Designing a minibinder against a cyanobacterial FeS cluster biogenesis protein

The target is an FeS cluster biogenesis domain-containing protein from Cyanophyceae.

Target sequence: MISLSSAATNEIGRLKSKHQPHSLFRVRVQPGGCSGWLYHISFDQLINPEDQVFDIDNLQLVMDQETIKYINGLTIDYSEDLMGGGFRFRNPLATSTCSCGNSFSMKS

Starting binder sequence: SKDAIVDQLRYMIDYARDELGDDDLASSLEDLLDDVEAAESDEELDNYGEEYYNYLLEFLAKRAAQ

Predicted complex (target, then binder):
């Protein structure tokens, strides 16, 4: 199950309304980063047959089957505590996380 | 892109008719597909963005109920 904090929900809604009002919020992982996998978020108008859709606080969150395997139980947060805002990812399946928080590794 | 939206609409039409048995949704999507195929610019295509999104949400809700 994927969770959004109140802060993350508010920021996604703000970005969607301002820039991408008619789109789905997509989360995926891709090869890269200092730890082997990167979190990637985007707004997308397309869906594939293998995509799973989650309705969270009136937001439609989309992930493919491969992504779900890497991030089951992920919590997405948003923080403005420092010199700006940024999404934060807490992944219970990750064995390590880069200091930036945007890259992670898994047991093979 | 226009080609990607067209492919998406065709998938949704087939699924709505064949798997959901929802002829009304399939027919509405076919009407939208006709409009999208007739669009000659990205600006014309963007005019259908809200309608496409609303049908996509309806489709996804019905697919998830399977």
């Amino acid at each position: 199950m994927i969770s959004l904090s109140s802060a993350a929900t508010n920021e996604i809604g703000r970005l969607k309304s301002k820039h991408q009002p008619h789109s789905l919020f997509r989360v995926r992982v891709q090869p890269g980063g200092c730890s082997g996998w990167l979190y990637h978020i985007s707004f997308d108008q397309l869906i594939n047959p293998e995509d799973q859709v989650f309705d969270i606080d009136n937001l439609q969150l989309v992930m493919d089957q491969e992504t779900i395997k890497y991030i089951n139980g992920l919590t997405i947060d948003y923080s403005e505590d420092l010199m700006g805002g940024g999404f934060r990812f807490r992944n219970p399946l990750a064995t390590s996380t880069c200091s930036c928080g945007n890259s992670f590794s898994m047991k093979s | 892109s226009k080609d990607a939206i067209v492919d998406q609409l065709r998938y949704m039409i087939d699924y709505a008719r064949d798997e959901l048995g929802d002829d009304d949704l399939a027919s509405s999507l076919e009407d939208l597909l006709d409009d999208v195929e007739a669009a000659e610019s990205d600006e014309e295509l963007d005019n259908y963005g809200e309608e496409y999104y609303n049908y996509l949400l309806e489709f996804l809700a019905k697919r998830a109920a399977q």

All the structures and binding effects described here are computed predictions, not laboratory measurements.

What happens if L57F puts an aromatic ring on the binder's third helix? The variant is predicted to bind far more weakly than the starting design. L57 rests against the target's Q60, and with phenylalanine there the binder can no longer be placed reliably. The rigid ring may fit poorly where leucine sits.

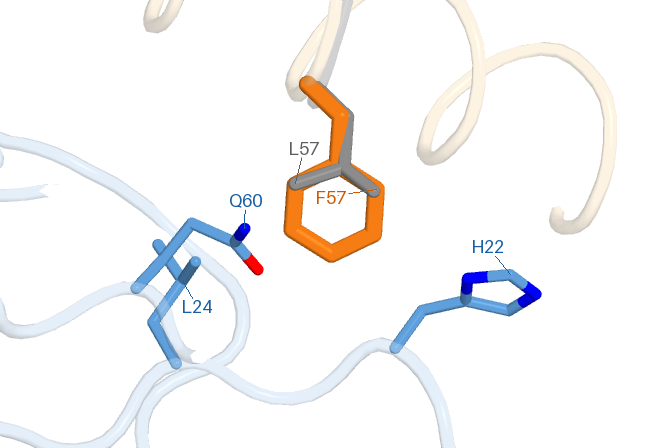
L57F near target H22, L24 and Q60, with the old side chain in gray, the new one in orange and target residues in blue. In every panel, a dashed line is a polar contact in that particular model; some don't hold up in repeat predictions, and the text doesn't count them.

How does the binder fare with Q8N and E19V in its first helix and L56I in its third? Predicted affinity is about the same, and the mutations are not kept. N8, like glutamine, touches target L46 and I47 and hydrogen bonds to the I47 backbone, while position 19 has no steady contact either way. I56 keeps leucine's contact with target L24 but loses I47, which binder M12 now touches. Opposing effects could be cancelling.

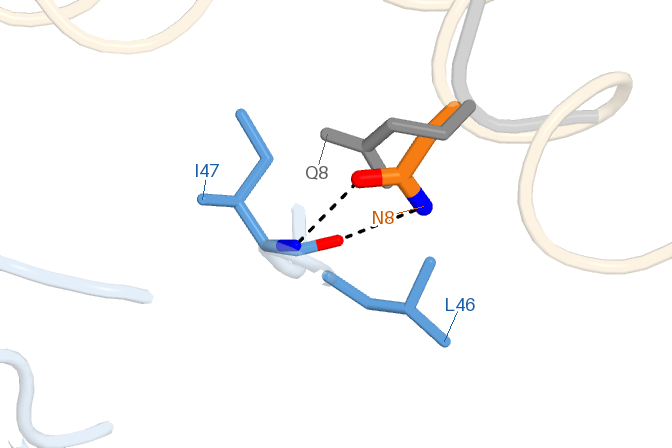
Q8N beside target L46 and I47.

What about I5L, G49L and L56Y together? This design is expected to be a much weaker binder. Originally I5 only grazes target L46 and G49 grazes target H22, whereas L56 lies against target L24 and I47. The variant has no dependable binding position. A bulky, polar-tipped tyrosine on that hydrophobic patch is a plausible cause, though the round does not separate the mutations.

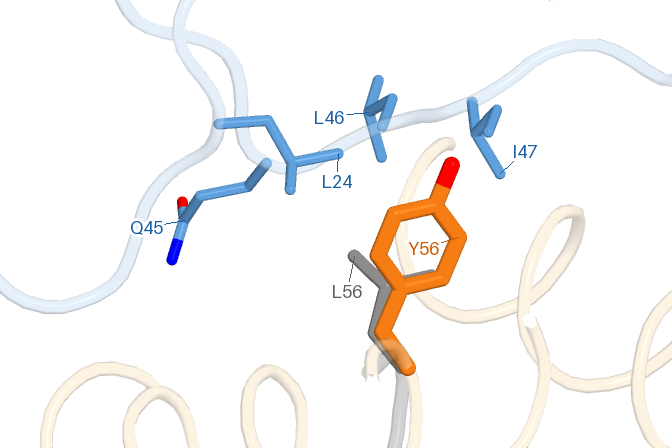
L56Y, laid onto the earlier design's pose, with target L24, Q45, L46 and I47.

What does Y53E do, trading a ring on the third helix for a negative charge? It is predicted to be roughly neutral. Tyrosine hydrogen bonds to target K16 and Q60 and leans on H22 and S23; glutamate keeps H22 and forms a salt bridge with K16. Binder L57, L60 and R63 gain packing contacts while Y11 and E50 lose theirs. The charge pair may compensate for the missing ring, but without a gain, Y53 stays.

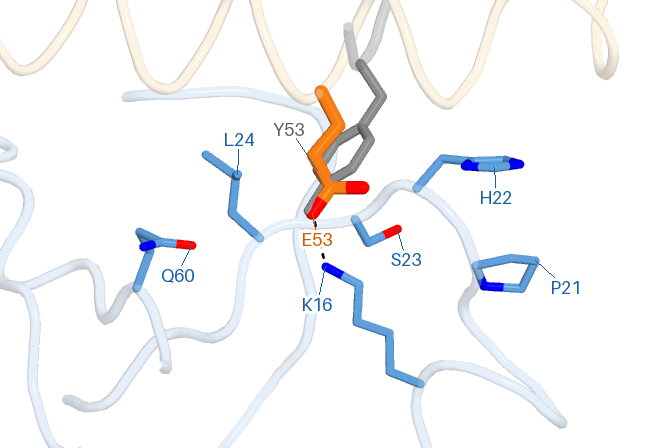
Y53E with target K16, H22, S23 and Q60.

And if E50I replaces a charge on the same helix with a hydrophobic side chain? Predicted affinity hardly moves. The binder, however, is modelled in a different position: E50 touches target H22, but I50 lies against target L15, I41 and F43. Similar outcomes can therefore hide different interfaces. The mutation is not carried forward.

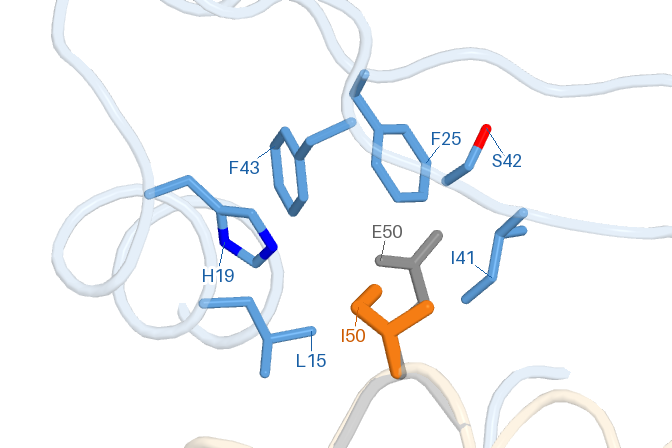
E50I, with the old binder laid onto the new pose, near target L15, I41 and F43.

What follows when L57E places a carboxylate beside the target's Q60? Predicted affinity falls steeply. Glutamate could in principle accept a hydrogen bond from glutamine, but no convincing complex emerges. Leucine's nonpolar packing on Q60 seems to matter even though its partner is polar.

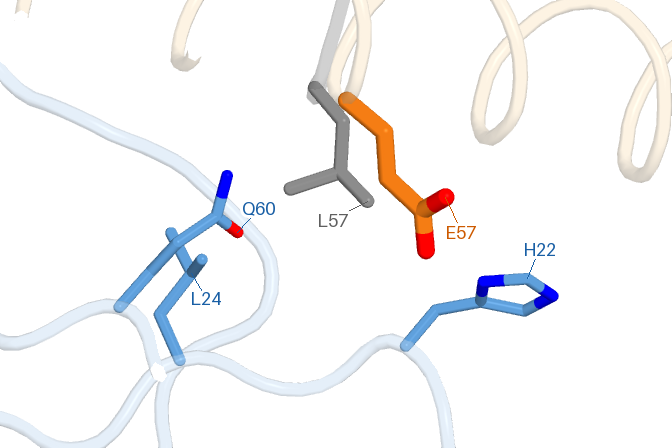
L57E near target H22, L24 and Q60.

Where do I5T, E50Q and L60M take the design? It is predicted to bind more weakly. Before the change, I5 brushes target L46, E50 meets target H22, and L60 in the third helix sits against target L24, I47 and V53. Afterwards the binder's placement is uncertain, so the contacts cannot say which mutation is responsible.

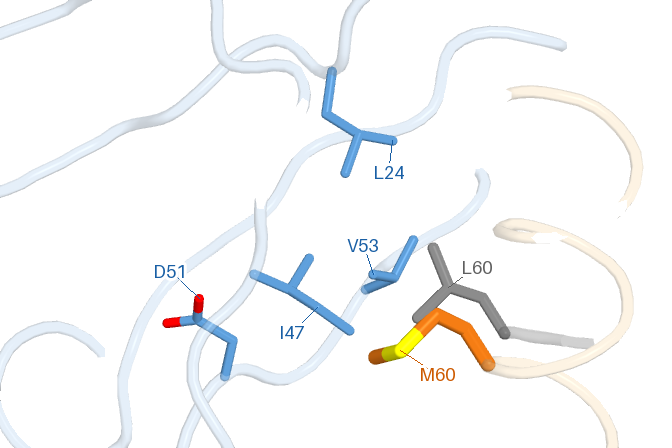
L60M with target L24, I47, D51 and V53.

How does the interface respond to L56E? The mutation is predicted to be strongly deleterious. Leucine covers target L24 and I47, and glutamate leaves no well-defined complex. Those hydrocarbon side chains offer a carboxylate nothing in exchange for the water it must shed, which probably explains the loss.

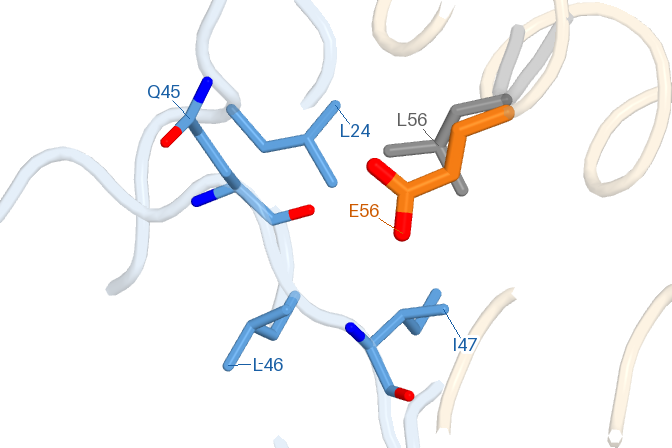
L56E, laid onto the earlier design's pose, with target L24, Q45, L46 and I47.

What of the opposite charge, L56K? This variant is expected to be a far weaker binder too. Leucine's packing on target L24 and I47 again gives way to an uncertain placement. Since both charges fare badly, the likely problem is burying any charge against this patch.

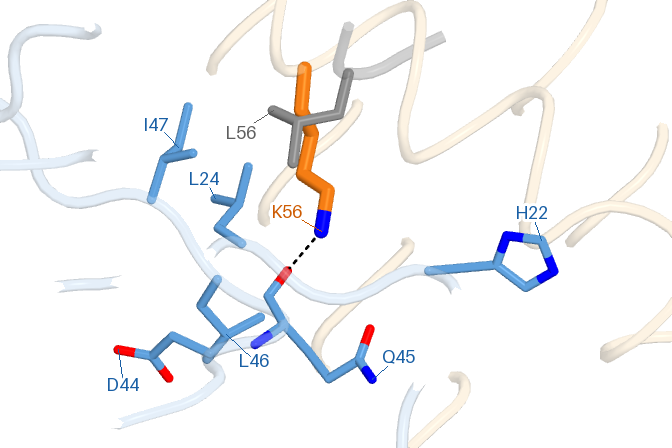
L56K among target residues including L24, D44 and I47.

What happens near the end of the third helix with R63Q? Predicted affinity drops sharply. Arginine hydrogen bonds to the backbone of target P49 and D51, and with glutamine no reliable binding position is found. Glutamine can also donate hydrogen bonds, but it is shorter and uncharged, and may be unable to hold that loop's carbonyls.

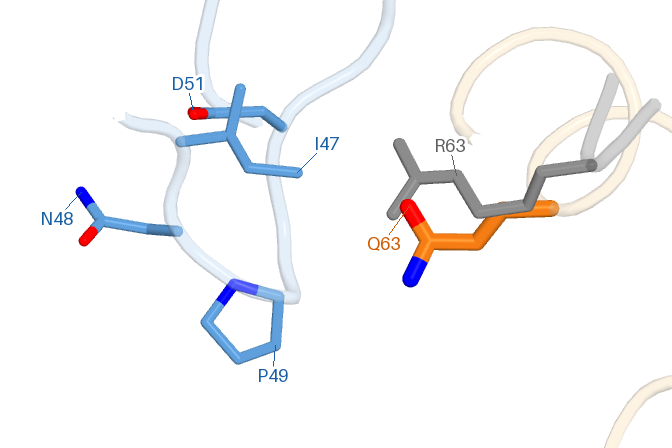
R63Q beside target I47, N48, P49 and D51.

How does L57D compare with the best design so far, which is still the starting one? It is predicted to bind much more weakly. The leucine that meets target Q60 is gone, and the modelled complex is unreliable. Aspartate is short, charged and unfavorable in helices. Together with phenylalanine and glutamate, it suggests that both shape and nonpolar character count here.

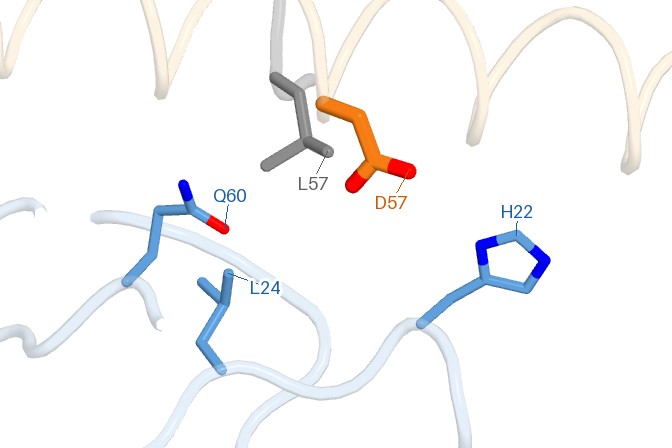
L57D near target H22, L24 and Q60.

What does Q8N do on its own? Predicted affinity rises, and this becomes the best design so far. Asparagine keeps the hydrogen bond to the backbone of target I47 and the packing on L46, while giving up packing on I47. A shorter side chain may make the same bond with less flexibility to lose. The earlier neutral combination now suggests that E19V, L56I or both offset this benefit.

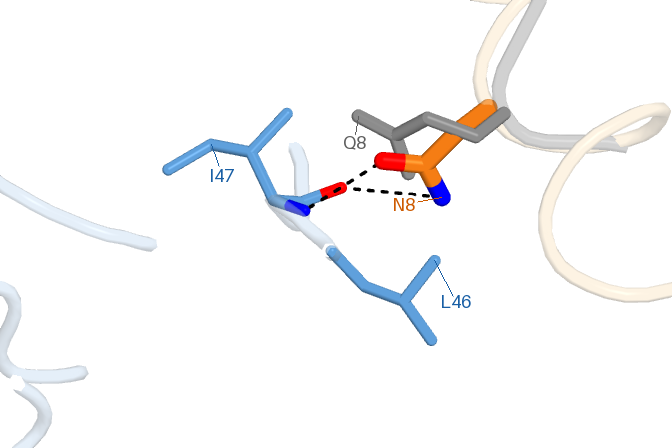
Q8N with target L46 and I47.

With N8 in place, what comes of adding A4L, Y52H and L56I? The result is expected to be a weaker binder, and it is set aside. L4, in the first helix, touches target L46 as alanine does. H52 loses tyrosine's hydrogen bond to the backbone of target Q45 and only skims Q45 and L46, while I56 keeps target L24 but loses I47. Elsewhere, binder M12 and F59 reach I47 as Y11 leaves it, and binder Y53 reaches L24. Looser contact at 52 or 56 may outweigh these gains.

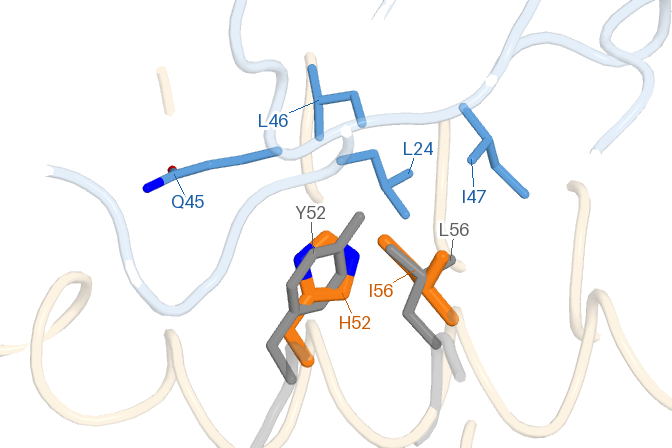
L56I and Y52H with target L24, Q45, L46 and I47.

What if A4L and Y52H come with L60A instead? This design is predicted to bind far more tightly, and all three mutations join N8 in the best design so far. L4 meets target L46, and H52 rests on target Q45 without the hydrogen bond. A60 keeps target V53 but gives up L24 and I47. Binder M12 replaces Y11 on I47, and binder Y53 gains L24 and a hydrogen bond to the backbone of target S23.

A smaller residue at 60 may let the helices settle more favorably. Still, this round differs from the previous one in retaining L56 as well, so alanine alone cannot take the credit.

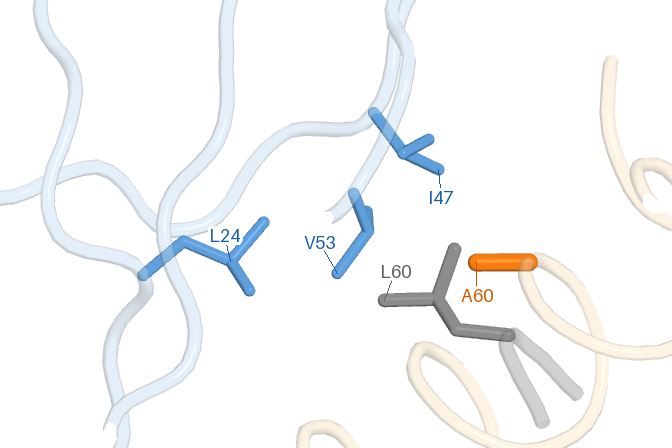
L60A with target L24, I47 and V53.

How do L4V, L56I and L57A affect this new design? Together they are predicted to be highly deleterious. L4 contacts target L46, L56 now spans target L24, L46 and I47, and L57 meets target Q60. Without these leucines the binder has no trustworthy placement. Lost packing is a likely cause, although no single mutation can be blamed.

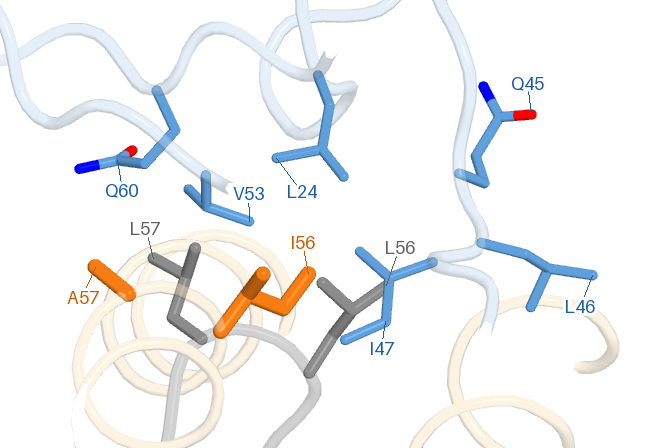
L56I and L57A among target residues including L24, L46, I47 and Q60.

What is the effect of L4A, L56I and R63K? Predicted affinity falls a long way. A4 scarcely reaches target L46, and I56 keeps target I47 while losing L24 and L46. K63 still bonds to the backbone of target P49 and D51, but lacks arginine's bond to N48 and its packing on P49. Binder H52 also leaves target Q45. Several modest losses appear to add up.

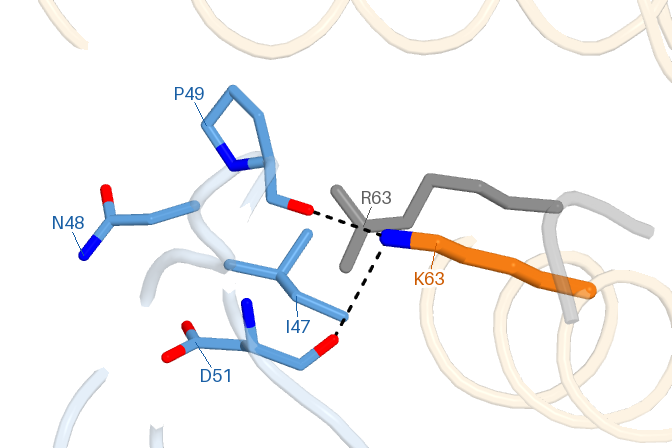
R63K beside target I47, N48, P49 and D51.

What does adding a hydroxyl through A60S do? The variant is predicted to bind far more weakly. Serine touches target V53 just as alanine does, but binder L4 loses target L46 and binder Y53 loses its bond to the backbone of target S23. A polar group beside valine may be costly to bury and may shift the binder enough to disturb distant contacts.

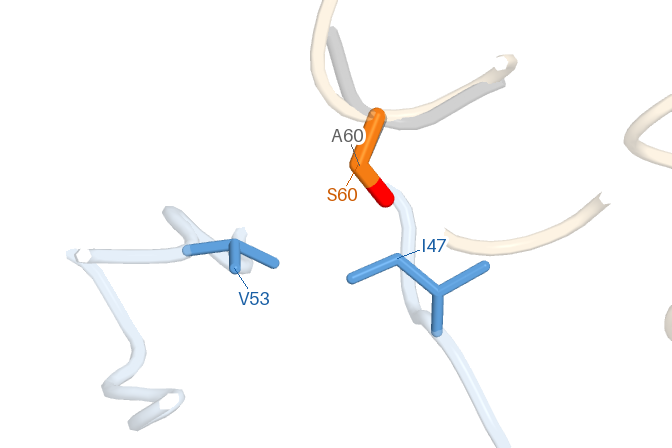
A60S with target I47 and V53.

The best design overall carries A4L, Q8N, Y52H and L60A. Its interface is modelled with confidence, and it is predicted to bind far more tightly than the start.

Final binder sequence: SKDLIVDNLRYMIDYARDELGDDDLASSLEDLLDDVEAAESDEELDNYGEEHYNYLLEFAAKRAAQ

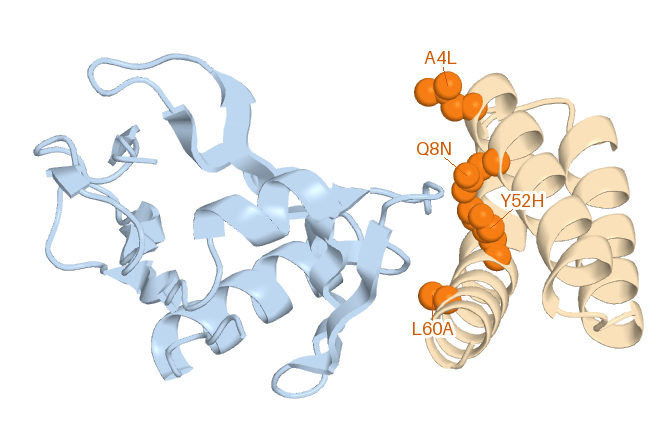
The final complex, with the target in pale blue, the binder in pale orange and the side chains that differ from the start as orange spheres.

What, then, does this target want from a binder? The predictions favor nonpolar cover for target L24, L46 and I47, centered on binder L56 and supported by L4, M12 and F59. They favor leucine at binder position 57 against target Q60 and, in the company of binder L4 and H52, a small nonpolar alanine at 60 against target V53. Around this packing they favor hydrogen bonds to the target's loop backbones: from a short amide at 8 to I47, from tyrosine at 53 to S23, and from arginine at 63 to N48, P49 and D51. Position 53 also engages target K16, and tolerates glutamate in the starting design.

The predictions argue against either charge at binder position 56, an acid or phenylalanine at 57, serine at 60 and glutamine at 63. Isoleucine or tyrosine at 56 and lysine at 63 also look unpromising, though they appear only alongside other mutations.